Target: a transglycosylase SLT domain-containing protein from Alphaproteobacteria.

Target sequence: MPIPLLACMVASAIRYDIPVRVLPVIQKVEGGITGMVHRNTDGSSDLGLMQINTRWVQPLAEISHLPAVQTAARLVSDSCFNVAASALILRTYINEAHGDIMQAIGYYHSHTPSLNAAYRQKVLSTAASMFPPKE

Starting nanobody (VHH), numbered sequentially along the chain: EVQLVESGGGLVQPGGSLRLSCAASGFTFSSYFMYWVRQAPGKGLEWVSEIGAENNGKKYPDSVKGRFTISRDNAKNTLYLQMNSLRPEDTAVYYCAKLGLSPDPKSLLYRGQGTLVTVSS

Predicted complex (target, then binder):
């Protein structure tokens, strides 16, 4: 499968100092697409290509100097904006994890240890499939 | 501009209860997920609870689940943490927090000054 919006993912990874393969792997694991809205049982939703949770709408609106409704709409429909937002969220988690990229990736899904660990294993297996080691 | 002011901490015996409050200003409180985090002496920050924007979506780590209850009153811009069955290991400075997106490595969460909770016989 081609990696969607690869140019935006590379640009966002450079901007936020994310290893270049991380964003495509997360997108594949999350299974998001442009326009997608997935409702969660807690009343939040996951938005767009990178399945960004609505808990981030207000923080993103604040940084982007946009109204919250417009920010949410852009997360759903503007996949390069969505990718850039996910990279910033992930950088925030990397900082929380003191540079531990795998812990940060787990935080992208959950701070609950069992859910975090399961997500990291899914990310590792997906990465191995997408980017097999060279000899 | 963002201000979060915690109160309600103090000294309490094991098994006791406390209710923390957090007065919020400088942002649209009712639109943000809110958090309680704590820092025990000599330790890093530990998340304690999460609540969605509409007094919903309440989440807790196993260490406090069943003992602590987060709540909010959006009309009063106030966040609460009811702490029951307190244990010595709950001793910490408790902070009210909201999510921030900052490239500054020290600024993961916007939080107040904190309120000290000491659980001791």
């Amino acid at each position: 499968m081609p990696i969607p919006l690869l140019a935006c993912m590379v640009a966002s990874a450079i901007r936020y100092d994310i290893p270049v393969r991380v964003l495509p792997v997360i997108q594949k694991v999350e299974g998001g697409i442009t326009g997608m809205v997935h409702r969660n049982t807690d009343g939040s939703s996951d938005l767009g290509l990178m399945q960004i949770n609505t808990r981030w709408v207000q923080p993103l609106a604040e940084i982007s100097h946009l109204p919250a409704v417009q920010t949410a709409a852009r997360l759903v429909s503007d996949s390069c904006f969505n990718v850039a937002a996910s990279a910033l969220i992930l950088r925030t988690y990397i900082n929380e994890a003191h540079g531990d990229i795998m812990q940060a990736i787990g935080y992208y899904h959950s701070h609950t240890p069992s859910l975090n660990a399961a997500y990291r294993q899914k990310v590792l297996s997906t990465a191995a499939s997408m980017f097999p080691p060279k000899e | 501009e963002v201000q979060l002011v915690e109160s309600g901490g103090g000294l309490v015996q094991p098994g006791g209860s406390l209710r923390l409050s957090c007065a919020a200003s400088g942002f649209t409180f009712s639109s943000y997920f809110m958090y309680w985090v704590r820092q025990a002496p000599g330790k890093g920050l530990e998340w304690v609870s999460e609540i969605g924007a509409e007094n919903n979506g309440k989440k807790y780590p196993d260490s406090v689940k069943g003992r602590f209850t987060i709540s909010r009153d959006n009309a009063k811009n106030t966040l609460y943490l009811q702490m029951n069955s307190l244990r010595p290991e709950d001793t910490a400075v408790y902070y009210c927090a909201k999510l921030g997106l900052s490239p500054d490595p020290k600024s993961l969460l916007y939080r107040g000054q904190g309120t000290l909770v000491t659980v001791s016989s």

Every structure and outcome here is a prediction, and none rests on a binding measurement.

## Trial 1: position 106

Changing binder Lys106 to Gly in CDR3 gives a large predicted gain. The starting design cannot be placed reliably on the target, whereas this variant adopts a defined pose. Gly106 makes no consistent contact, so the benefit may come from removing a long, charged side chain or from letting the loop bend more freely. The variant becomes the incumbent.

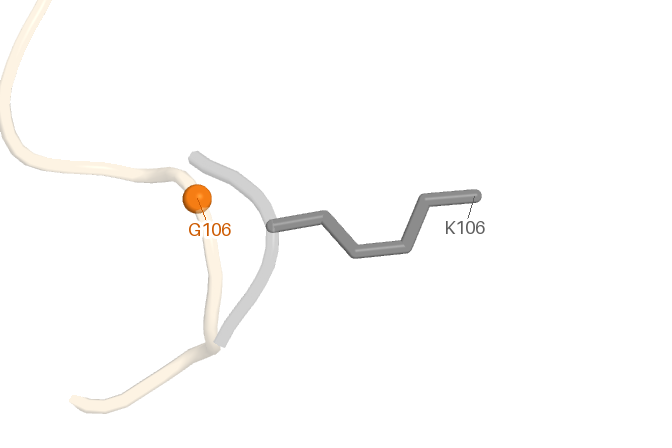
Lys106 to Gly, with the old side chain gray and the new residue orange; target residues, blue in close-ups, are too distant to appear. In every panel, a dashed line is a polar contact in that particular model; the description keeps to bonds found in a majority of the models.

## Trial 2: positions 99 and 104

With Leu99 to Thr and Asp104 to Met in the binder's CDR3, the modelled interface deteriorates sharply. In the incumbent, Leu99 rests against target Arg55 and Trp56, and Asp104 has a backbone hydrogen bond to target Asn95. The variant has no dependable pose. Shorter, more polar threonine may cover that patch poorly, but the two effects cannot be separated. Neither change is kept.

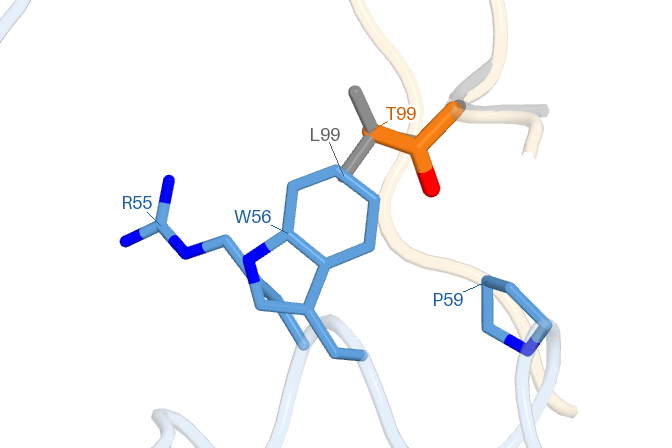
Leu99 to Thr, beside target Arg55, Trp56 and Pro59.

## Trial 3: position 100

Binder Gly100 to Arg, in CDR3, is predicted to be beneficial and is carried forward. Like glycine, the arginine only grazes target Trp56 and Thr92. The differences lie further along the loop: binder Pro105 settles against target Tyr16, Leu88 and Arg91. Meanwhile, binder Ser102 and Asp104 lose backbone hydrogen bonds to target Thr92 and Asn95, and binder Pro103 stops packing against target Leu88. The gain therefore seems indirect, arising from loop shape.

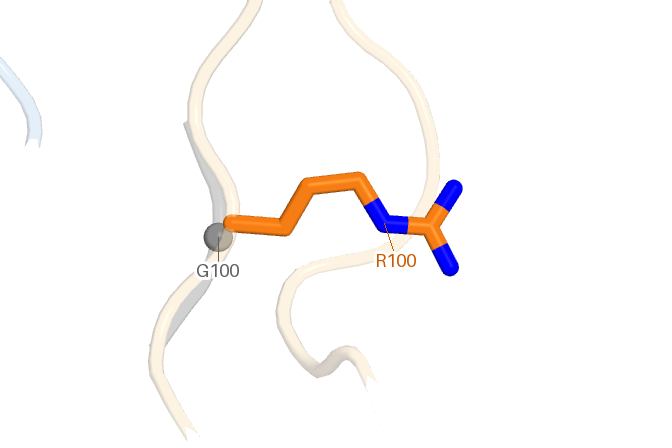
Gly100 to Arg, with no target residue near enough to draw.

## Trial 4: positions 50 and 101

The binder carrying Glu50 to Tyr in CDR2 and Leu101 to Val in CDR3 is far inferior by the score and is dropped. Tyrosine replaces a salt bridge to target Arg55 with a hydrogen bond. Leu101 fills a hydrophobic patch formed by target Trp56, Pro59, Leu60, Ile63 and Leu88, of which the shorter valine reaches only Pro59 and Ile63. The pose also shifts, and binder Lys59 loses its salt bridge to target Asp42. Either change could be responsible.

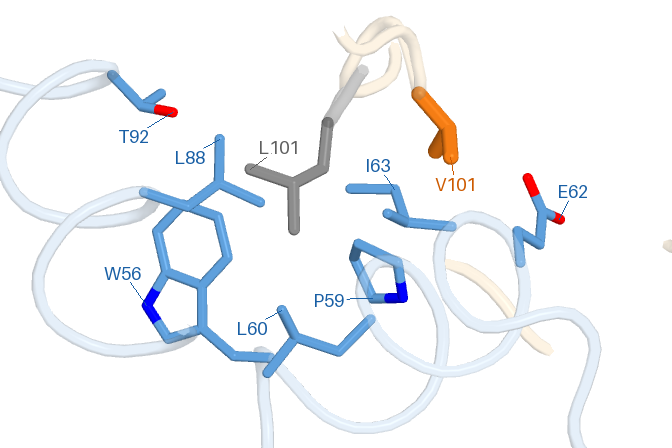
Leu101 to Val, among target Trp56, Pro59, Leu60, Ile63 and Leu88.

## Trial 5: position 105

For binder Pro105 to Asn in CDR3, the predicted effect is negative, and proline stays. Pro105 lies against target Tyr16, Leu88 and Arg91, with a backbone hydrogen bond to target Asn95. The new asparagine merely brushes Asn95. A polar amide probably suits this surface less well, and renewed packing of binder Pro103 against target Leu88 does not make up the difference.

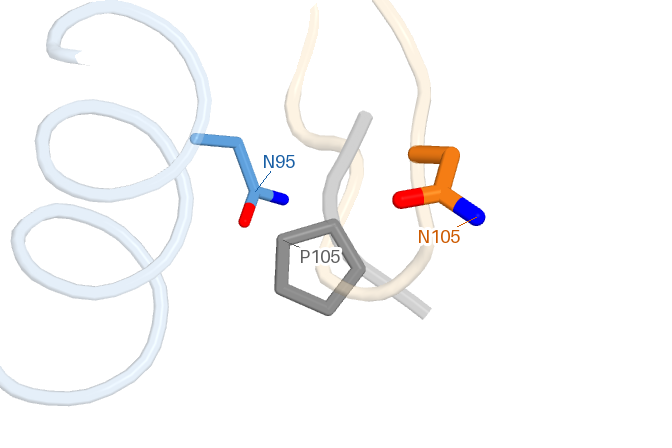
Pro105 to Asn near target Asn95, with the old binder laid onto the new pose.

## Trial 6: position 33

Changing binder Phe33 to Leu in CDR1 brings a large predicted loss. The ring spans target Ser44, Thr54 and Arg55, while leucine retains only Arg55. CDR3 also rearranges, with binder Pro103 taking over target Tyr16 and Leu88 from binder Pro105. Hydrophobicity alone appears insufficient at a site that suits a broad, flat side chain. The incumbent stands.

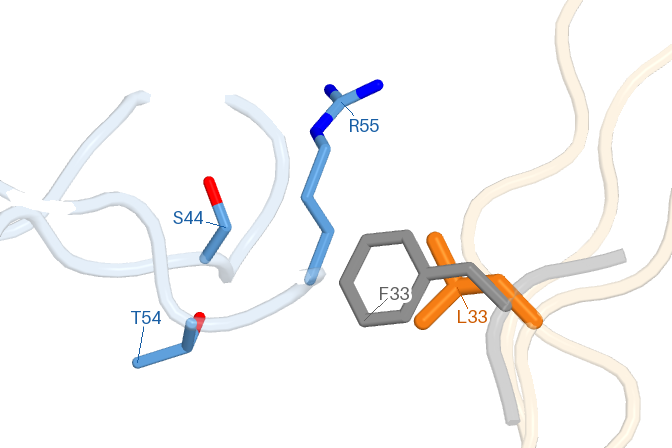
Phe33 to Leu, against target Ser44, Thr54 and Arg55.

## Trial 7: position 106

Binder Gly106 to Leu is predicted to be strongly deleterious and is not kept. In the incumbent, this glycine skims target Thr92 and Asn95. Leucine adds only a glancing contact with target Leu88, while neighbouring binder Pro105 loses its packing against target Tyr16, Leu88 and Arg91. Together with the lysine result, this suggests that bulk here prevents CDR3 from seating well.

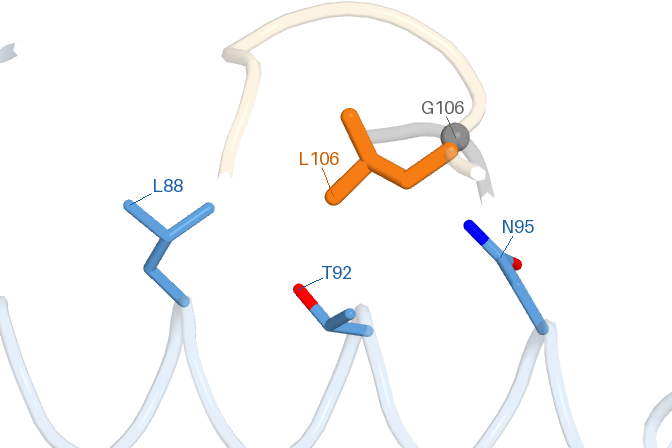
Gly106 to Leu, near target Leu88, Thr92 and Asn95.

## Trial 8: positions 50 and 101

Pairing binder Glu50 to Ala with Leu101 to Gln has a strongly negative predicted effect. No reliable pose remains, and both changes are discarded. Alanine cannot form the salt bridge with target Arg55, and glutamine would bring a polar amide into the hydrophobic patch around target Trp56 and Leu60. Both are plausible costs, though their shares are unknown.

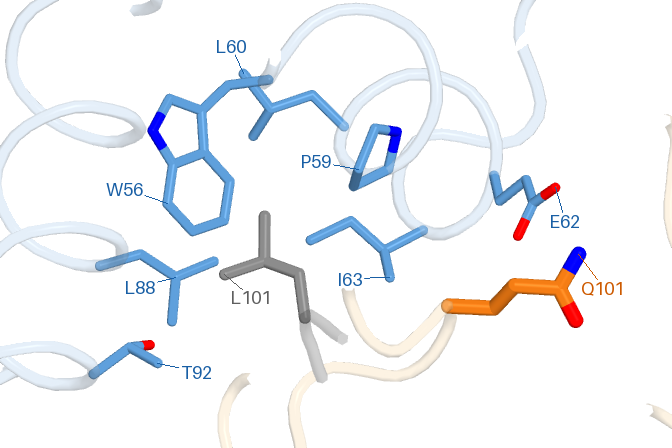
Leu101 to Gln, laid onto the earlier pose among target Trp56, Pro59, Leu60, Ile63 and Leu88.

## Trial 9: position 105

Binder Pro105 to Ala is predicted to be neutral, so the incumbent remains. Alanine gives up packing against target Tyr16 and Leu88 but preserves the contact with target Arg91 and the backbone hydrogen bond to target Asn95. Asparagine loses these as well and fares worse, which suggests that they matter more than the proline ring itself.

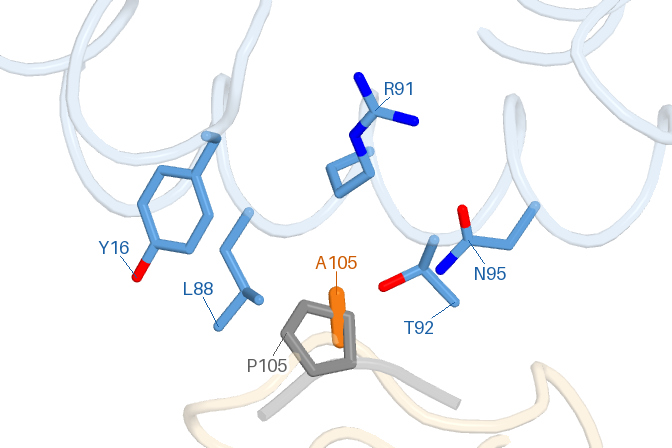
Pro105 to Ala, with target Tyr16, Leu88, Arg91 and Asn95.

## Trial 10: position 32

On changing binder Tyr32 to Arg in CDR1, the modelled interface deteriorates. Tyrosine lies along target Gln58, Pro59 and Glu62 and hydrogen-bonds to that glutamate. Arginine keeps the Gln58 and Pro59 contacts and forms a salt bridge with Glu62. Although new hydrogen bonds appear elsewhere, binder Glu50 now approaches the like-charged target Asp42, and binder Pro105 loses its packing. These costs may outweigh the new charge pair. Tyrosine is retained.

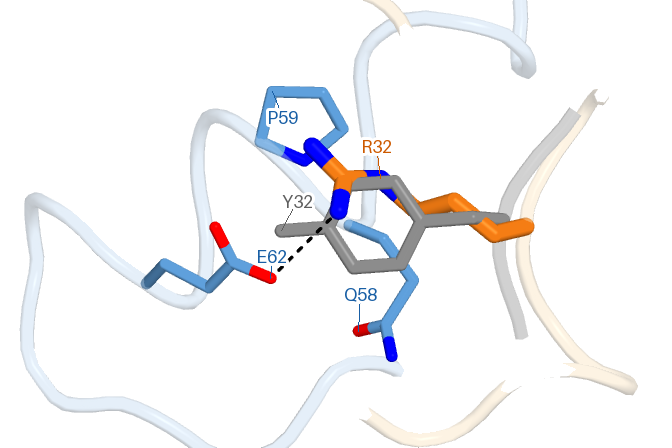
Tyr32 to Arg, beside target Gln58, Pro59 and Glu62.

## Trial 11: positions 28 and 108

Binder Thr28 to Tyr in CDR1 and Leu108 to Pro in CDR3 together leave the modelled interface about as good as before. Thr28 has no persistent contact, and tyrosine only just reaches target Gln58. Proline preserves leucine's packing against target Thr92, Tyr93 and Glu96 but loses Trp56. Both changes may be tolerated, or their effects may cancel. Neither is adopted.

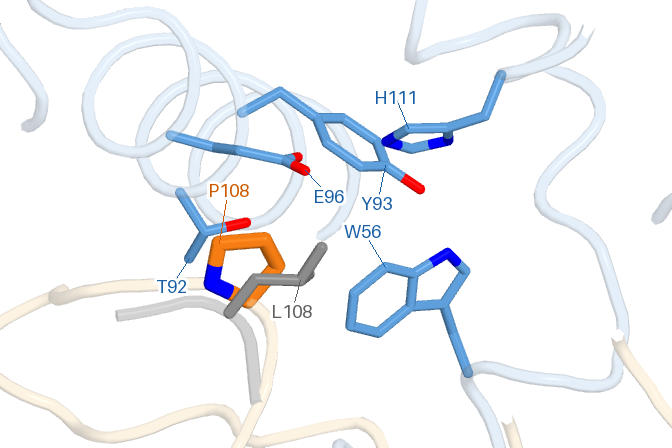
Leu108 to Pro, with target Trp56, Thr92, Tyr93 and Glu96.

## Trial 12: positions 31 and 103

With Ser31 to Gly in CDR1 and Pro103 to Trp in CDR3, the binder is superior by the score and becomes the incumbent. Pro103 makes only faint contact with target Tyr16 and Ile63. Tryptophan presses against target Ile63 and Leu88 and hydrogen-bonds to the Ile63 backbone, a role suited to its large ring and NH group. Gly31 loosens the contact that serine makes with target Gln58. Tryptophan is the likelier source of the gain, but no variant isolates it.

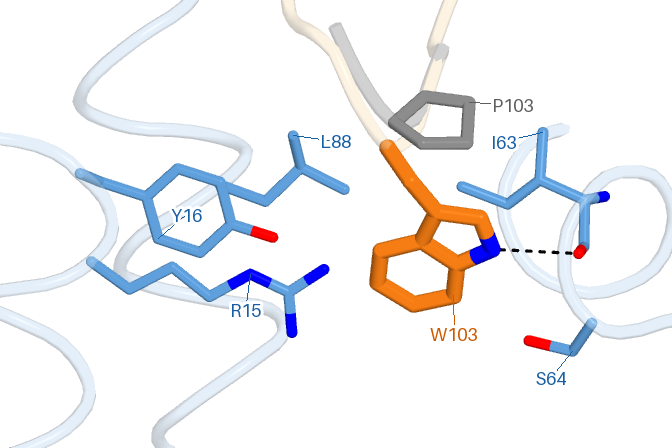
Pro103 to Trp, near target Tyr16, Ile63, Ser64 and Leu88.

## Trial 13: position 99

Binder Leu99 to Pro produces a large predicted loss and is rejected. Leucine sits against target Arg55 and Trp56, whereas the proline variant cannot be positioned with confidence. Here the loss belongs to this position alone. Removing leucine's nonpolar reach is a likely cause, and proline may also distort the base of CDR3.

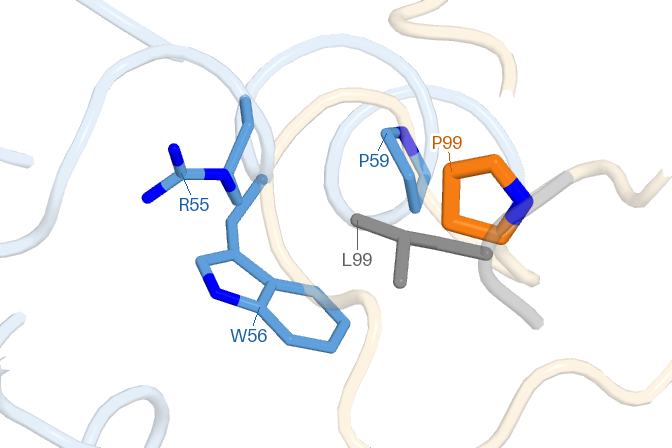
Leu99 to Pro, laid onto the earlier pose beside target Arg55, Trp56 and Pro59.

## Trial 14: positions 103 and 106

Combining binder Trp103 to Pro with Gly106 to Pro makes the modelled interface deteriorate greatly. Pro103 loses tryptophan's hold on target Ile63 and only grazes target Leu88. Pro106 contacts target Asn95 but lacks the backbone hydrogen bond that glycine makes to it in the incumbent. Proline's rigidity and missing backbone NH could explain that, although either change may drive the result. The incumbent is unchanged.

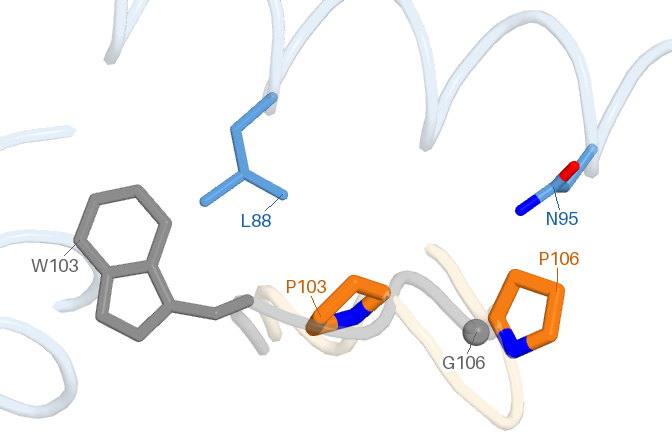
Trp103 to Pro and Gly106 to Pro near target Leu88 and Asn95, with the old binder laid onto the new pose.

## Trial 15: positions 99 and 106

Binder Leu99 to Gly together with Gly106 to Arg is predicted to be highly deleterious. The variant finds no well-defined pose and is set aside. Gly99 has no side chain to lay against target Arg55 and Trp56, and Arg106 puts bulk and charge where glycine's backbone bonds to target Asn95. Earlier trials make both changes suspect.

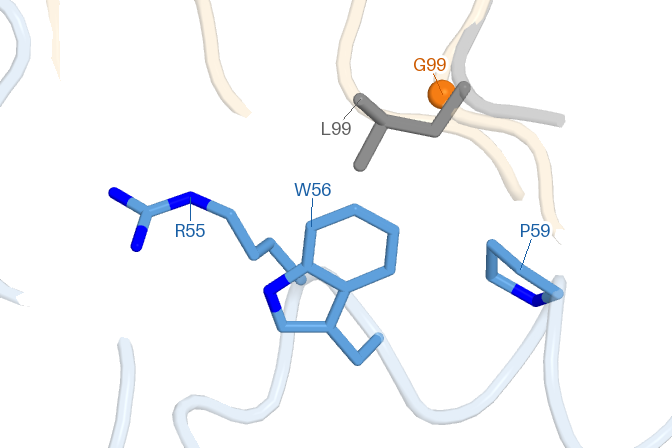
Leu99 to Gly, with target Arg55, Trp56 and Pro59.

## Trial 16: positions 57 and 102

For binder Gly57 to Arg in CDR2 and Ser102 to Gly in CDR3, the predicted effect is strongly negative, and neither is kept. Gly57 lightly touches target Asp42. Arginine lies along target Asp42, Gly43 and Ser44 and hydrogen-bonds to the Gly43 backbone, but comes close to the positive target Arg39. Binder position 102 skims target Ile63 and Leu88 either way. Charge repulsion or a more flexible CDR3 may outweigh the added contacts.

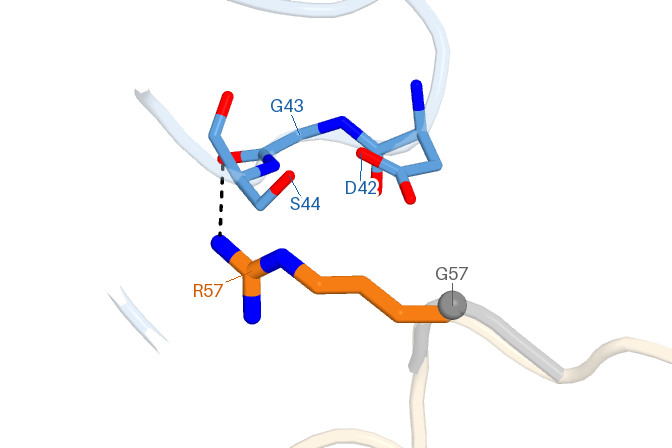
Gly57 to Arg, beside target Asp42, Gly43 and Ser44.

## The resulting design

The best design comes from trial 12 and carries Ser31 to Gly, Gly100 to Arg, Pro103 to Trp and Lys106 to Gly. It is far superior to the start by the score, and its interface is predicted with confidence.

Final sequence: EVQLVESGGGLVQPGGSLRLSCAASGFTFSGYFMYWVRQAPGKGLEWVSEIGAENNGKKYPDSVKGRFTISRDNAKNTLYLQMNSLRPEDTAVYYCAKLRLSWDPGSLLYRGQGTLVTVSS

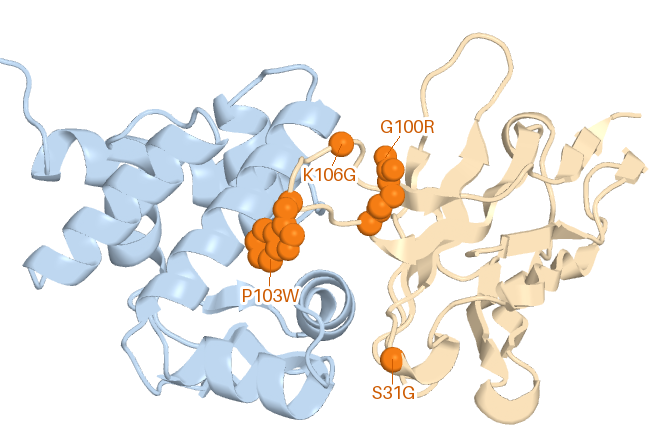
The whole final complex, with the target pale blue, the binder pale orange and side chains that differ from the start as orange spheres.

## What the target wants

The predictions favor a CDR3 that lays hydrophobic side chains across the target's helices. Binder Leu99 covers target Arg55 and Trp56, and binder Leu101 fills the patch between target Trp56, Ile63 and Leu88. Binder Trp103 adds packing and a hydrogen bond at target Ile63, while binder Leu108 meets target Trp56, Thr92, Tyr93 and Glu96. The loop does best with a compact nonpolar residue at 105, glycine at 106 and arginine rather than glycine at 100, the latter two probably through loop shape.

Around this core, the favored design keeps aromatic rings at binder positions 32 and 33, facing target Glu62 and Arg55 respectively. Salt bridges join binder Glu50 to target Arg55 and binder Lys59 to target Asp42.

Single changes to the binder argue against arginine at 32, leucine at 33, proline at 99, asparagine at 105 and bulk at 106. Paired changes suggest, less firmly, avoiding a smaller or polar residue at 99 or 101, loss of the acid at 50, and a positive charge near target Arg39. An added contact does not ensure a predicted gain, especially when the packing of CDR3 is disturbed along with it.